Q: A lysine on the target sits between an aspartate and an arginine of the starting minibinder, meeting opposite and like charges at once. What are these proteins?

The target is a DUF86 domain-containing protein from Chloroflexota: MGKDDTVYLHLIFDAIEQVERYTRGMSESEFLSRPMVQDAVVRQIEIIGEAAGNISVEFQGAHPKLPWAKMIGICKKIIPESFSTNLPGLWDAVQDDLPIHKLAIKNFL

The starting binder is: SEEIEELEEEIEELYDLLDELRFILLVLMMKLFNLKEELAANGGGGDEEINEEIKEVKEEIAFIRGIRKSAAKRLMKVMKELAEAEKEEANN

The two are predicted to dock like this:
């Protein structure tokens, strides 16, 4: 049954788009000075990681070249790695990693 | 096809590179944090050696962030090329 997998893929896609909305037009220095935005972004990355972790083993096995481990790992690695937040790393994930994950997921929606 | 397999292999290599660079940045960020704590313990200044190390670590961070950004840009391009190649194969 792939119905739940599709739900989780949409959750990931929507969470990425929400991060994009939160950070639209923002510079890195602006992001680093905005704790409320930072917290909102962290929450969305946690949603992405949880949703990716719920993608079935069957679906993941059918698409082994996709970045499942990277998607699942993004919130586990970035958020605990902040020496208090690792805000530049979080910013880089938002600017560089999330668009890649969004493109990868779009092929299955 | 051979084109699709080559693109998939490059995507995996780029993901591995990005993860490796992320870890290097983590180590550098921790080094920077520790140096800043050491400087603060000295009253917030006056130690030229610590300040020089901070400058060097910041330069390393900027350099690695630049490499990571280039790799991410390449990965995005290769993923688009893969999607196009898969689309062409499906239409044939």
């Amino acid at each position: 049954m792939g119905k739940d997998d599709t739900v989780y893929l949409h959750l990931i896609f929507d969470a990425i788009e929400q991060v994009e909305r939160y950070t639209r037009g923002m510079s890195e220095s602006e992001f680093l000075s905005r704790p409320m935005v930072q917290d909102a972004v962290v929450r969305q990355i946690e949603i992405i990681g949880e949703a990716a972790g719920n993608i079935s083993v069957e679906f993941q096995g059918a698409h082994p070249k996709l970045p499942w481990a990277k998607m699942i790992g993004i919130c586990k690695k970035i958020i605990p790695e902040s020496f208090s937040t690792n805000l530049p790393g979080l910013w880089d994930a938002v600017q560089d990693d999330l668009p890649i994950h969004k493109l990868a997921i779009k092929n299955f929606l | 096809s051979e084109e699709i397999e080559e693109l998939e292999e490059e995507i995996e290599e780029l993901y591995d590179l990005l993860d490796e660079l992320r870890f290097i940045l983590l180590v550098l960020m921790m080094k920077l944090f520790n140096l800043k704590e050491e400087l603060a313990a000295n009253g917030g200044g006056g130690d030229e050696e610590i300040n020089e190390e901070i400058k060097e670590v910041k330069e390393e961070i900027a350099f690695i962030r630049g490499i990571r950004k280039s790799a991410a840009k390449r990965l995005m391009k290769v993923m688009k090329e893969l999607a196009e190649a898969e689309k062409e194969e499906a239409n044939n």

A: That lysine is the target's Lys77, facing the binder's first helix. The second helix meets acidic and hydrophobic target residues. All structures and binding effects here are computed predictions, not experimental measurements. Each round tests binder substitutions against the incumbent, the leading design at that point.

Q: What do Tyr15Trp and Leu75Phe do?

A: The pair is predicted to be strongly deleterious and is dropped. Tyr15, in helix 1, rests against the target's Pro67, Lys70 and Ile100, and Leu75, in helix 2, also meets Ile100. The variant has no reliable placement. Larger rings may crowd this shared patch.

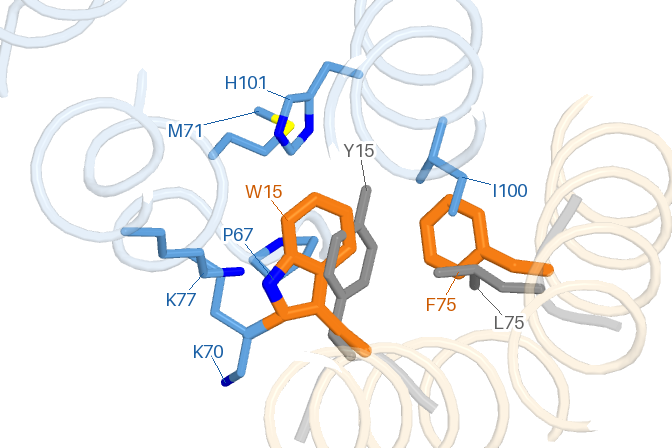
Tyr15Trp and Leu75Phe near the target's Pro67, Lys70 and Ile100, with old side chains gray, new ones orange and target residues blue. Here and below, any dashes link polar atoms that lie close in one sampled model; some don't hold up in repeat predictions, and the text doesn't count them.

Q: And Ala72Asn with Leu75Tyr?

A: This is a much poorer predicted binder, so the starting design stays. Ala72, in helix 2, lies against the target's Asp96. Both replacements add bulk and polarity, possibly too much, but the pose is too uncertain to tell.

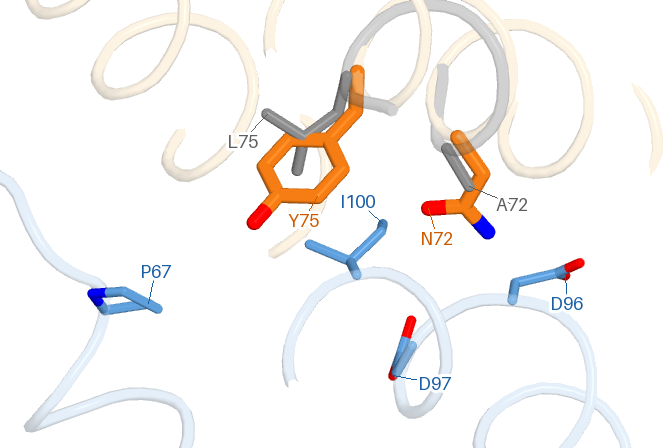
Ala72Asn and Leu75Tyr, laid onto the earlier pose, near the target's Asp96 and Ile100.

Q: What about Phe23Asp, in helix 1?

A: It is predicted to be beneficial and becomes the incumbent. The phenylalanine makes no consistent contact, whereas aspartate forms a salt bridge with the target's Lys77. That charge pairing probably explains the gain.

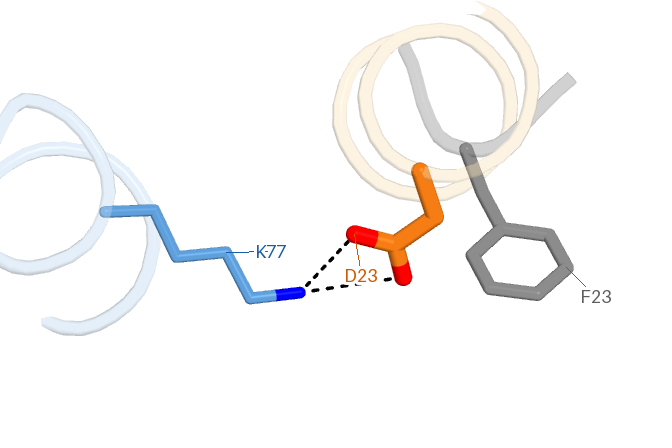
Phe23Asp beside the target's Lys77.

Q: How does Met29His fare, further along that helix?

A: The prediction is neutral, and methionine stays. Met29 touches the target's Asn86 and Pro88. Histidine keeps Pro88, gives up Asn86 and hydrogen-bonds to Asp92. Elsewhere, contacts shift both ways, including the loss of binder Tyr15's contact with target Ile74, so gains and losses may cancel.

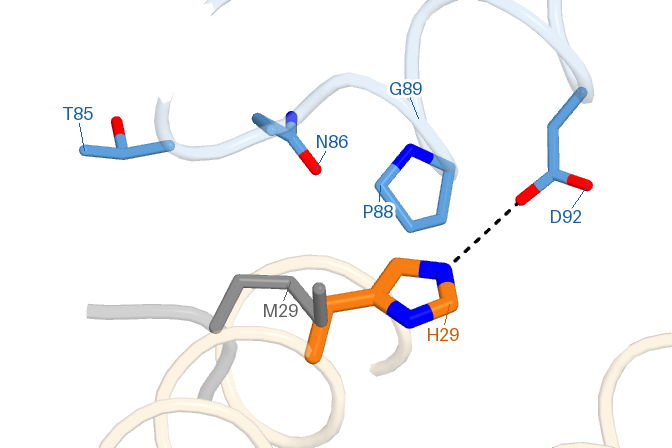
Met29His near the target's Asn86, Pro88 and Asp92.

Q: What happens with Tyr15Phe and Asp16Ala?

A: A large deleterious effect is predicted, and neither is kept. Tyr15 now spans the target's Pro67, Lys70, Met71, Ile74 and Ile100, while neighbouring Asp16 forms a salt bridge with Lys70. The substitutions remove a hydroxyl and a charge, and no dependable pose emerges. Either loss could be responsible.

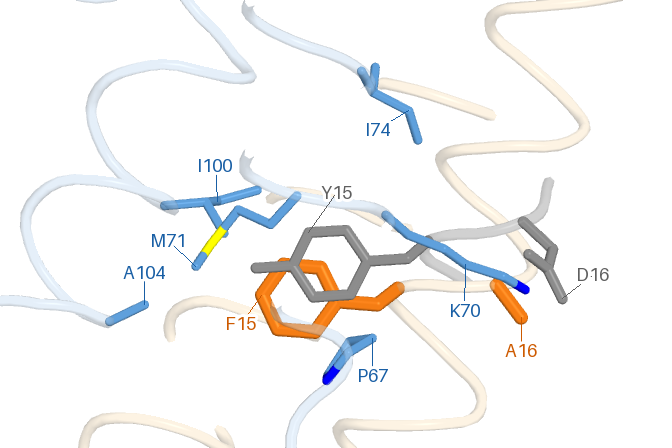
Tyr15Phe and Asp16Ala near the target's Pro67, Lys70, Met71, Ile74 and Ile100.

Q: And Leu26Gln with Phe33His, both in helix 1?

A: They make a better predicted binder, the new incumbent. Leu26 only grazes the target's Ser82 and Asn86, and glutamine grazes Lys77 and Asn86. Histidine rests on target Thr85, as phenylalanine does. Polar side chains may suit this polar edge, but the contacts do not explain the gain or apportion it.

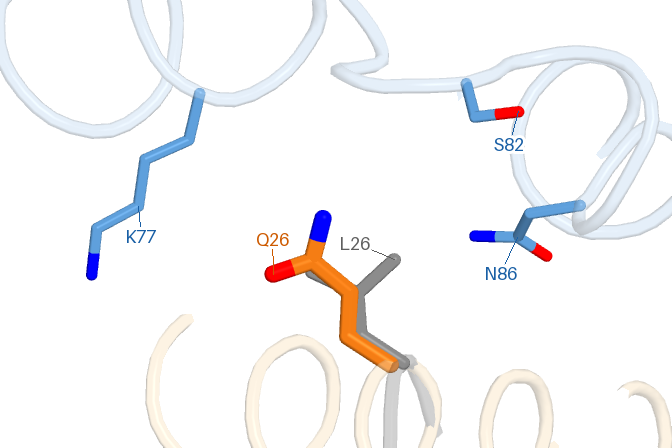
Leu26Gln near the target's Lys77, Ser82 and Asn86.

Q: What does Met29His do on this background?

A: Here it is predicted to be deleterious and is left out. Histidine again trades the target's Asn86 for a hydrogen bond to Asp92. Binder Glu8 and Arg68 gain salt bridges to target Lys65 and Asp96, but binder Glu12 and Asp16 lose theirs to Lys70. Those distant losses may outweigh the gains, and the same substitution evidently depends on its context.

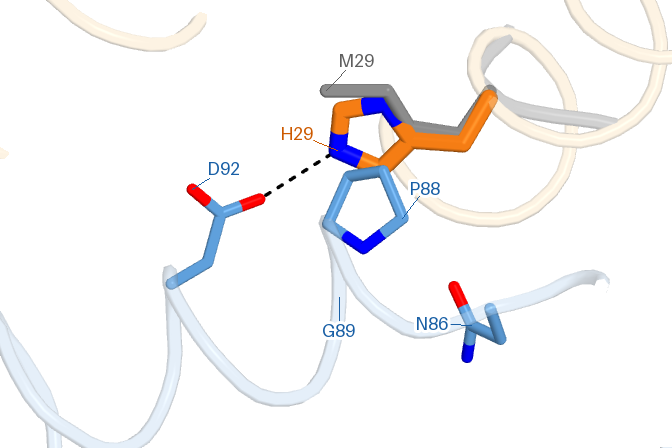
Met29His, with the old binder laid onto the new pose, near the target's Asn86, Pro88 and Asp92.

Q: What about Asp19Ser and Arg22Phe?

A: Predicted to be beneficial together, both enter the incumbent. In helix 1, position 19 stays against the target's Ile74 but exchanges its salt bridge to Lys77 for hydrogen bonds, including a backbone one. Arg22 touches that lysine and hydrogen-bonds to its backbone, whereas phenylalanine lies across target Lys77, Ile78 and Gly89. Binder Met29 also gains contact with target Thr85. Wider nonpolar packing and less positive charge beside the lysine plausibly help, though neither substitution is tested alone.

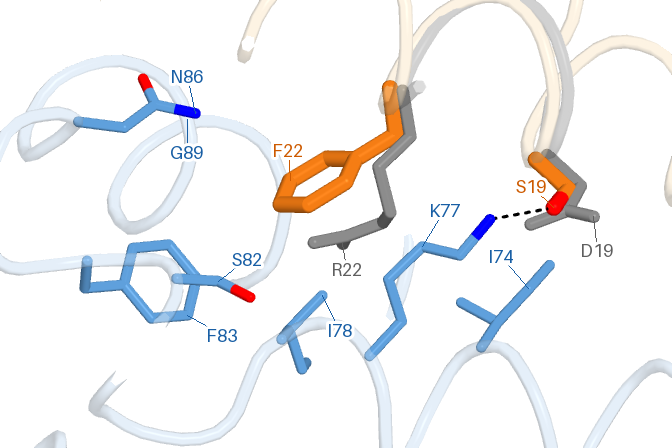
Arg22Phe and Asp19Ser near the target's Ile74, Lys77, Ile78 and Gly89.

Q: How does Asp16Glu compare?

A: It is predicted to be neutral, so aspartate remains. Both acids lean on the target's Lys70 and form a salt bridge with it. The flexible lysine can presumably accommodate either length.

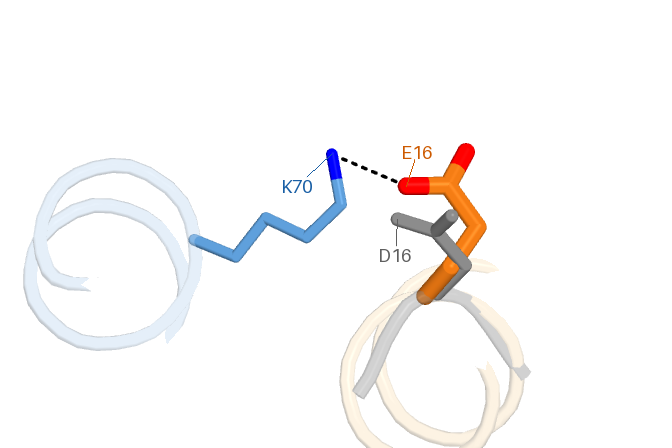
Asp16Glu beside the target's Lys70.

Q: And Arg65Ser, in helix 2?

A: The result is a far poorer predicted binder, and arginine stays. Arg65 forms salt bridges with the target's Glu28 and Asp92 and lies against Pro88. Serine holds none of these. Binder Ser19, Phe22 and Met29 also lose contacts, suggesting that the arginine steadies both helices on the target.

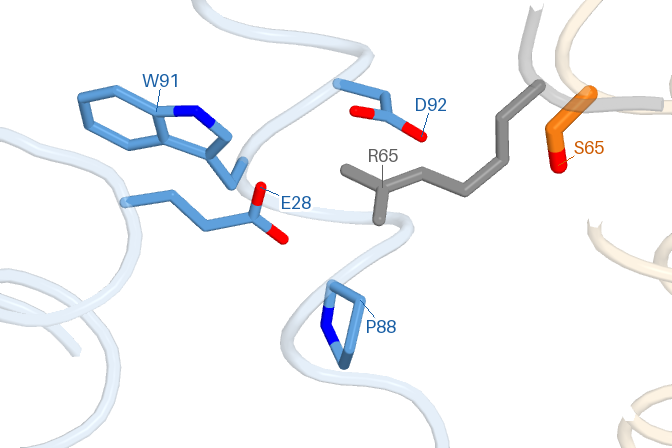
Arg65Ser near the target's Glu28, Pro88 and Asp92.

Q: What comes of Ile11Tyr and Ala72Trp?

A: They are predicted to be highly deleterious and are discarded. Ile11, in helix 1, touches the target's Pro67, and Ala72 sits against target Asp96. The variant cannot be placed with confidence. A large ring might obstruct either contact.

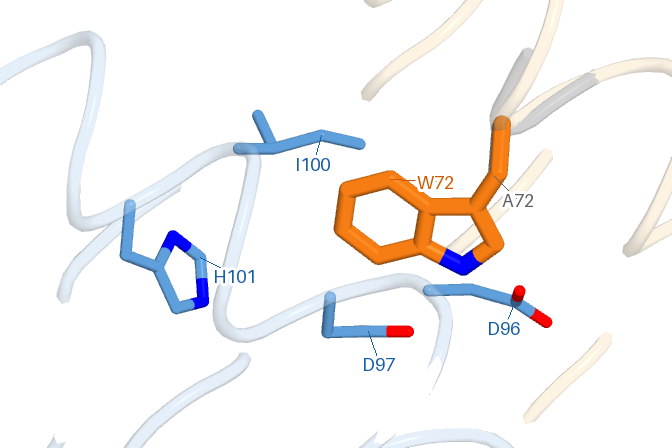
Ala72Trp, laid onto the earlier pose, near the target's Asp96, Asp97 and Ile100.

Q: And Tyr15Leu with Ala72Gln?

A: Again the predicted binder is much poorer, with the incumbent unchanged. Leucine removes the ring spanning the target's patch from Pro67 to Ile100, and glutamine adds length beside Asp96. No trustworthy pose results. Every replacement at these positions comes with a second substitution, so their individual costs are unknown.

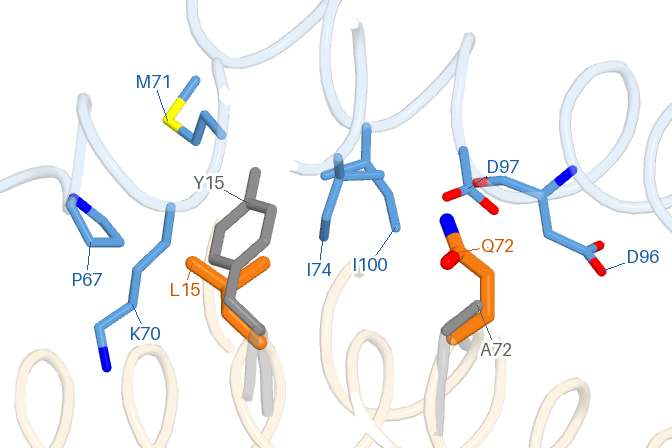
Tyr15Leu and Ala72Gln, laid onto the earlier pose, near the target's Pro67, Ile74, Asp96 and Ile100.

Q: What do Leu25Gln and Arg68Asn do?

A: The predicted effect is strongly deleterious, and both are set aside. Position 25, in helix 1, only brushes the target's Asn86, Gly89 and Asp92 with either side chain. In helix 2, Arg68's salt bridge to target Asp97 gives way to an asparagine that scarcely reaches Asp92 and Asp97. Binder Phe22 also loses target Gly89. The missing charge is a likely cause, though glutamine may contribute.

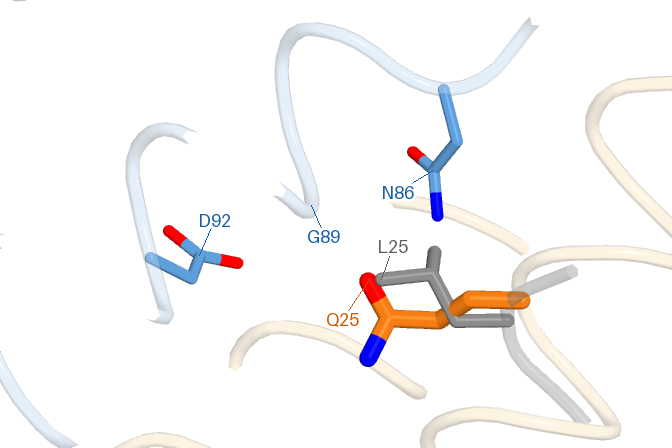
Leu25Gln near the target's Asn86, Gly89 and Asp92.

Q: What about Met29Ile and Met30Ala?

A: This variant is a considerably poorer predicted binder and goes no further. Met29 covers the target's Thr85, Asn86 and Pro88, while isoleucine retains only Pro88. Alanine loses Met30's faint contact with Thr85, and binder Arg65 slips off Pro88. Methionine's long, flexible chain may follow this surface better.

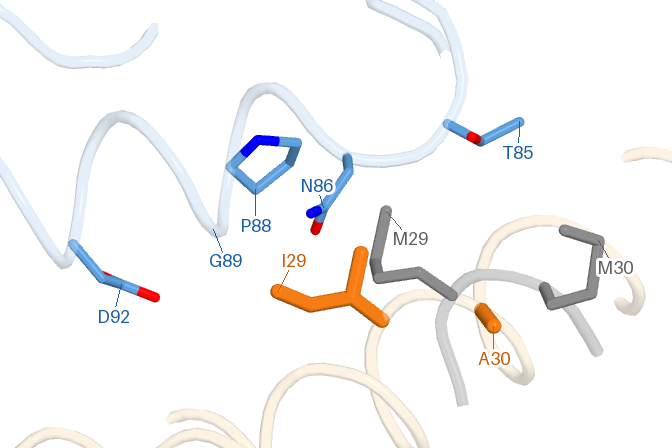
Met29Ile and Met30Ala near the target's Thr85, Asn86 and Pro88.

Q: How do Arg65Glu and Lys69Glu fare?

A: They are predicted to be severely deleterious and are not adopted. Arg65 pairs with the target's Glu28 and Asp92, and Lys69, a helical turn along, with Asp96. The variant finds no convincing pose, plausibly because acids now face acids.

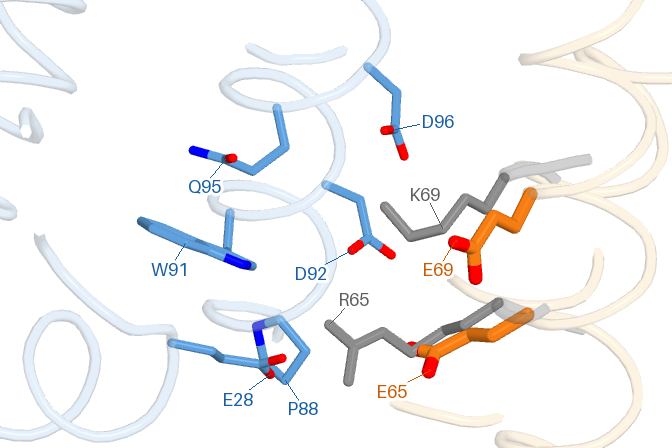
Arg65Glu and Lys69Glu, laid onto the earlier pose, near the target's Glu28, Asp92 and Asp96.

Q: And Ser19Met with Arg65His?

A: The pair gives a far poorer predicted binder, leaving the incumbent in place. Methionine touches the target's Ile74 and Lys77 without serine's hydrogen bonds. Histidine hydrogen-bonds to target Asp92 but loses Pro88 and arginine's salt bridges. Binder Phe22 and Met29 shed contacts too. A shorter, mostly uncharged residue probably cannot replace arginine, although Ser19Met may share the cost.

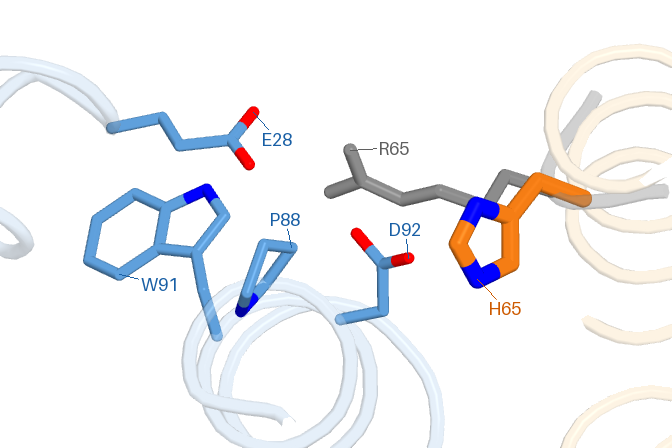
Arg65His near the target's Glu28, Pro88 and Asp92.

Q: Which design leads overall?

A: The one carrying Asp19Ser, Arg22Phe, Phe23Asp, Leu26Gln and Phe33His is a far better predicted binder than the start. In its confidently modelled interface, binder Gln26 hydrogen-bonds to target Ser82.

Its sequence is: SEEIEELEEEIEELYDLLSELFDILQVLMMKLHNLKEELAANGGGGDEEINEEIKEVKEEIAFIRGIRKSAAKRLMKVMKELAEAEKEEANN

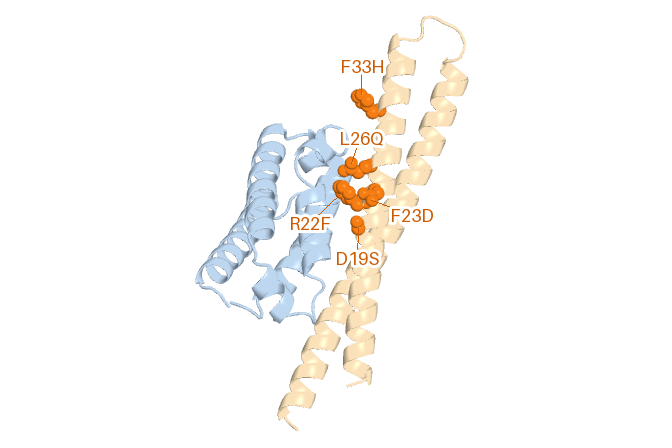
The whole final complex, with the target pale blue, the binder pale orange and side chains that differ from the start as orange spheres.

Q: What does this target want from a binder?

A: The predictions favor a long, positive side chain at binder position 65, reaching the target's Glu28 and Asp92, with Arg68 and Lys69 facing Asp97 and Asp96. On helix 1 they favor acids: either length at 16 for target Lys70, and aspartate at 23 for Lys77. Serine at 19 with phenylalanine at 22 suits the surface around that lysine, as glutamine at 26 with histidine at 33 suits the polar edge.

Binder Tyr15 and Met29 supply broad packing, while Leu75, Met76 and Met79 cover the target's hydrophobic patch around Ile100, though the last two are untested. The predictions argue against shortening Arg65 or placing acids opposite the target's acidic patch. Less certainly, since the evidence comes from paired substitutions, they also discourage replacing Tyr15 or adding bulk at 11, 72 and 75.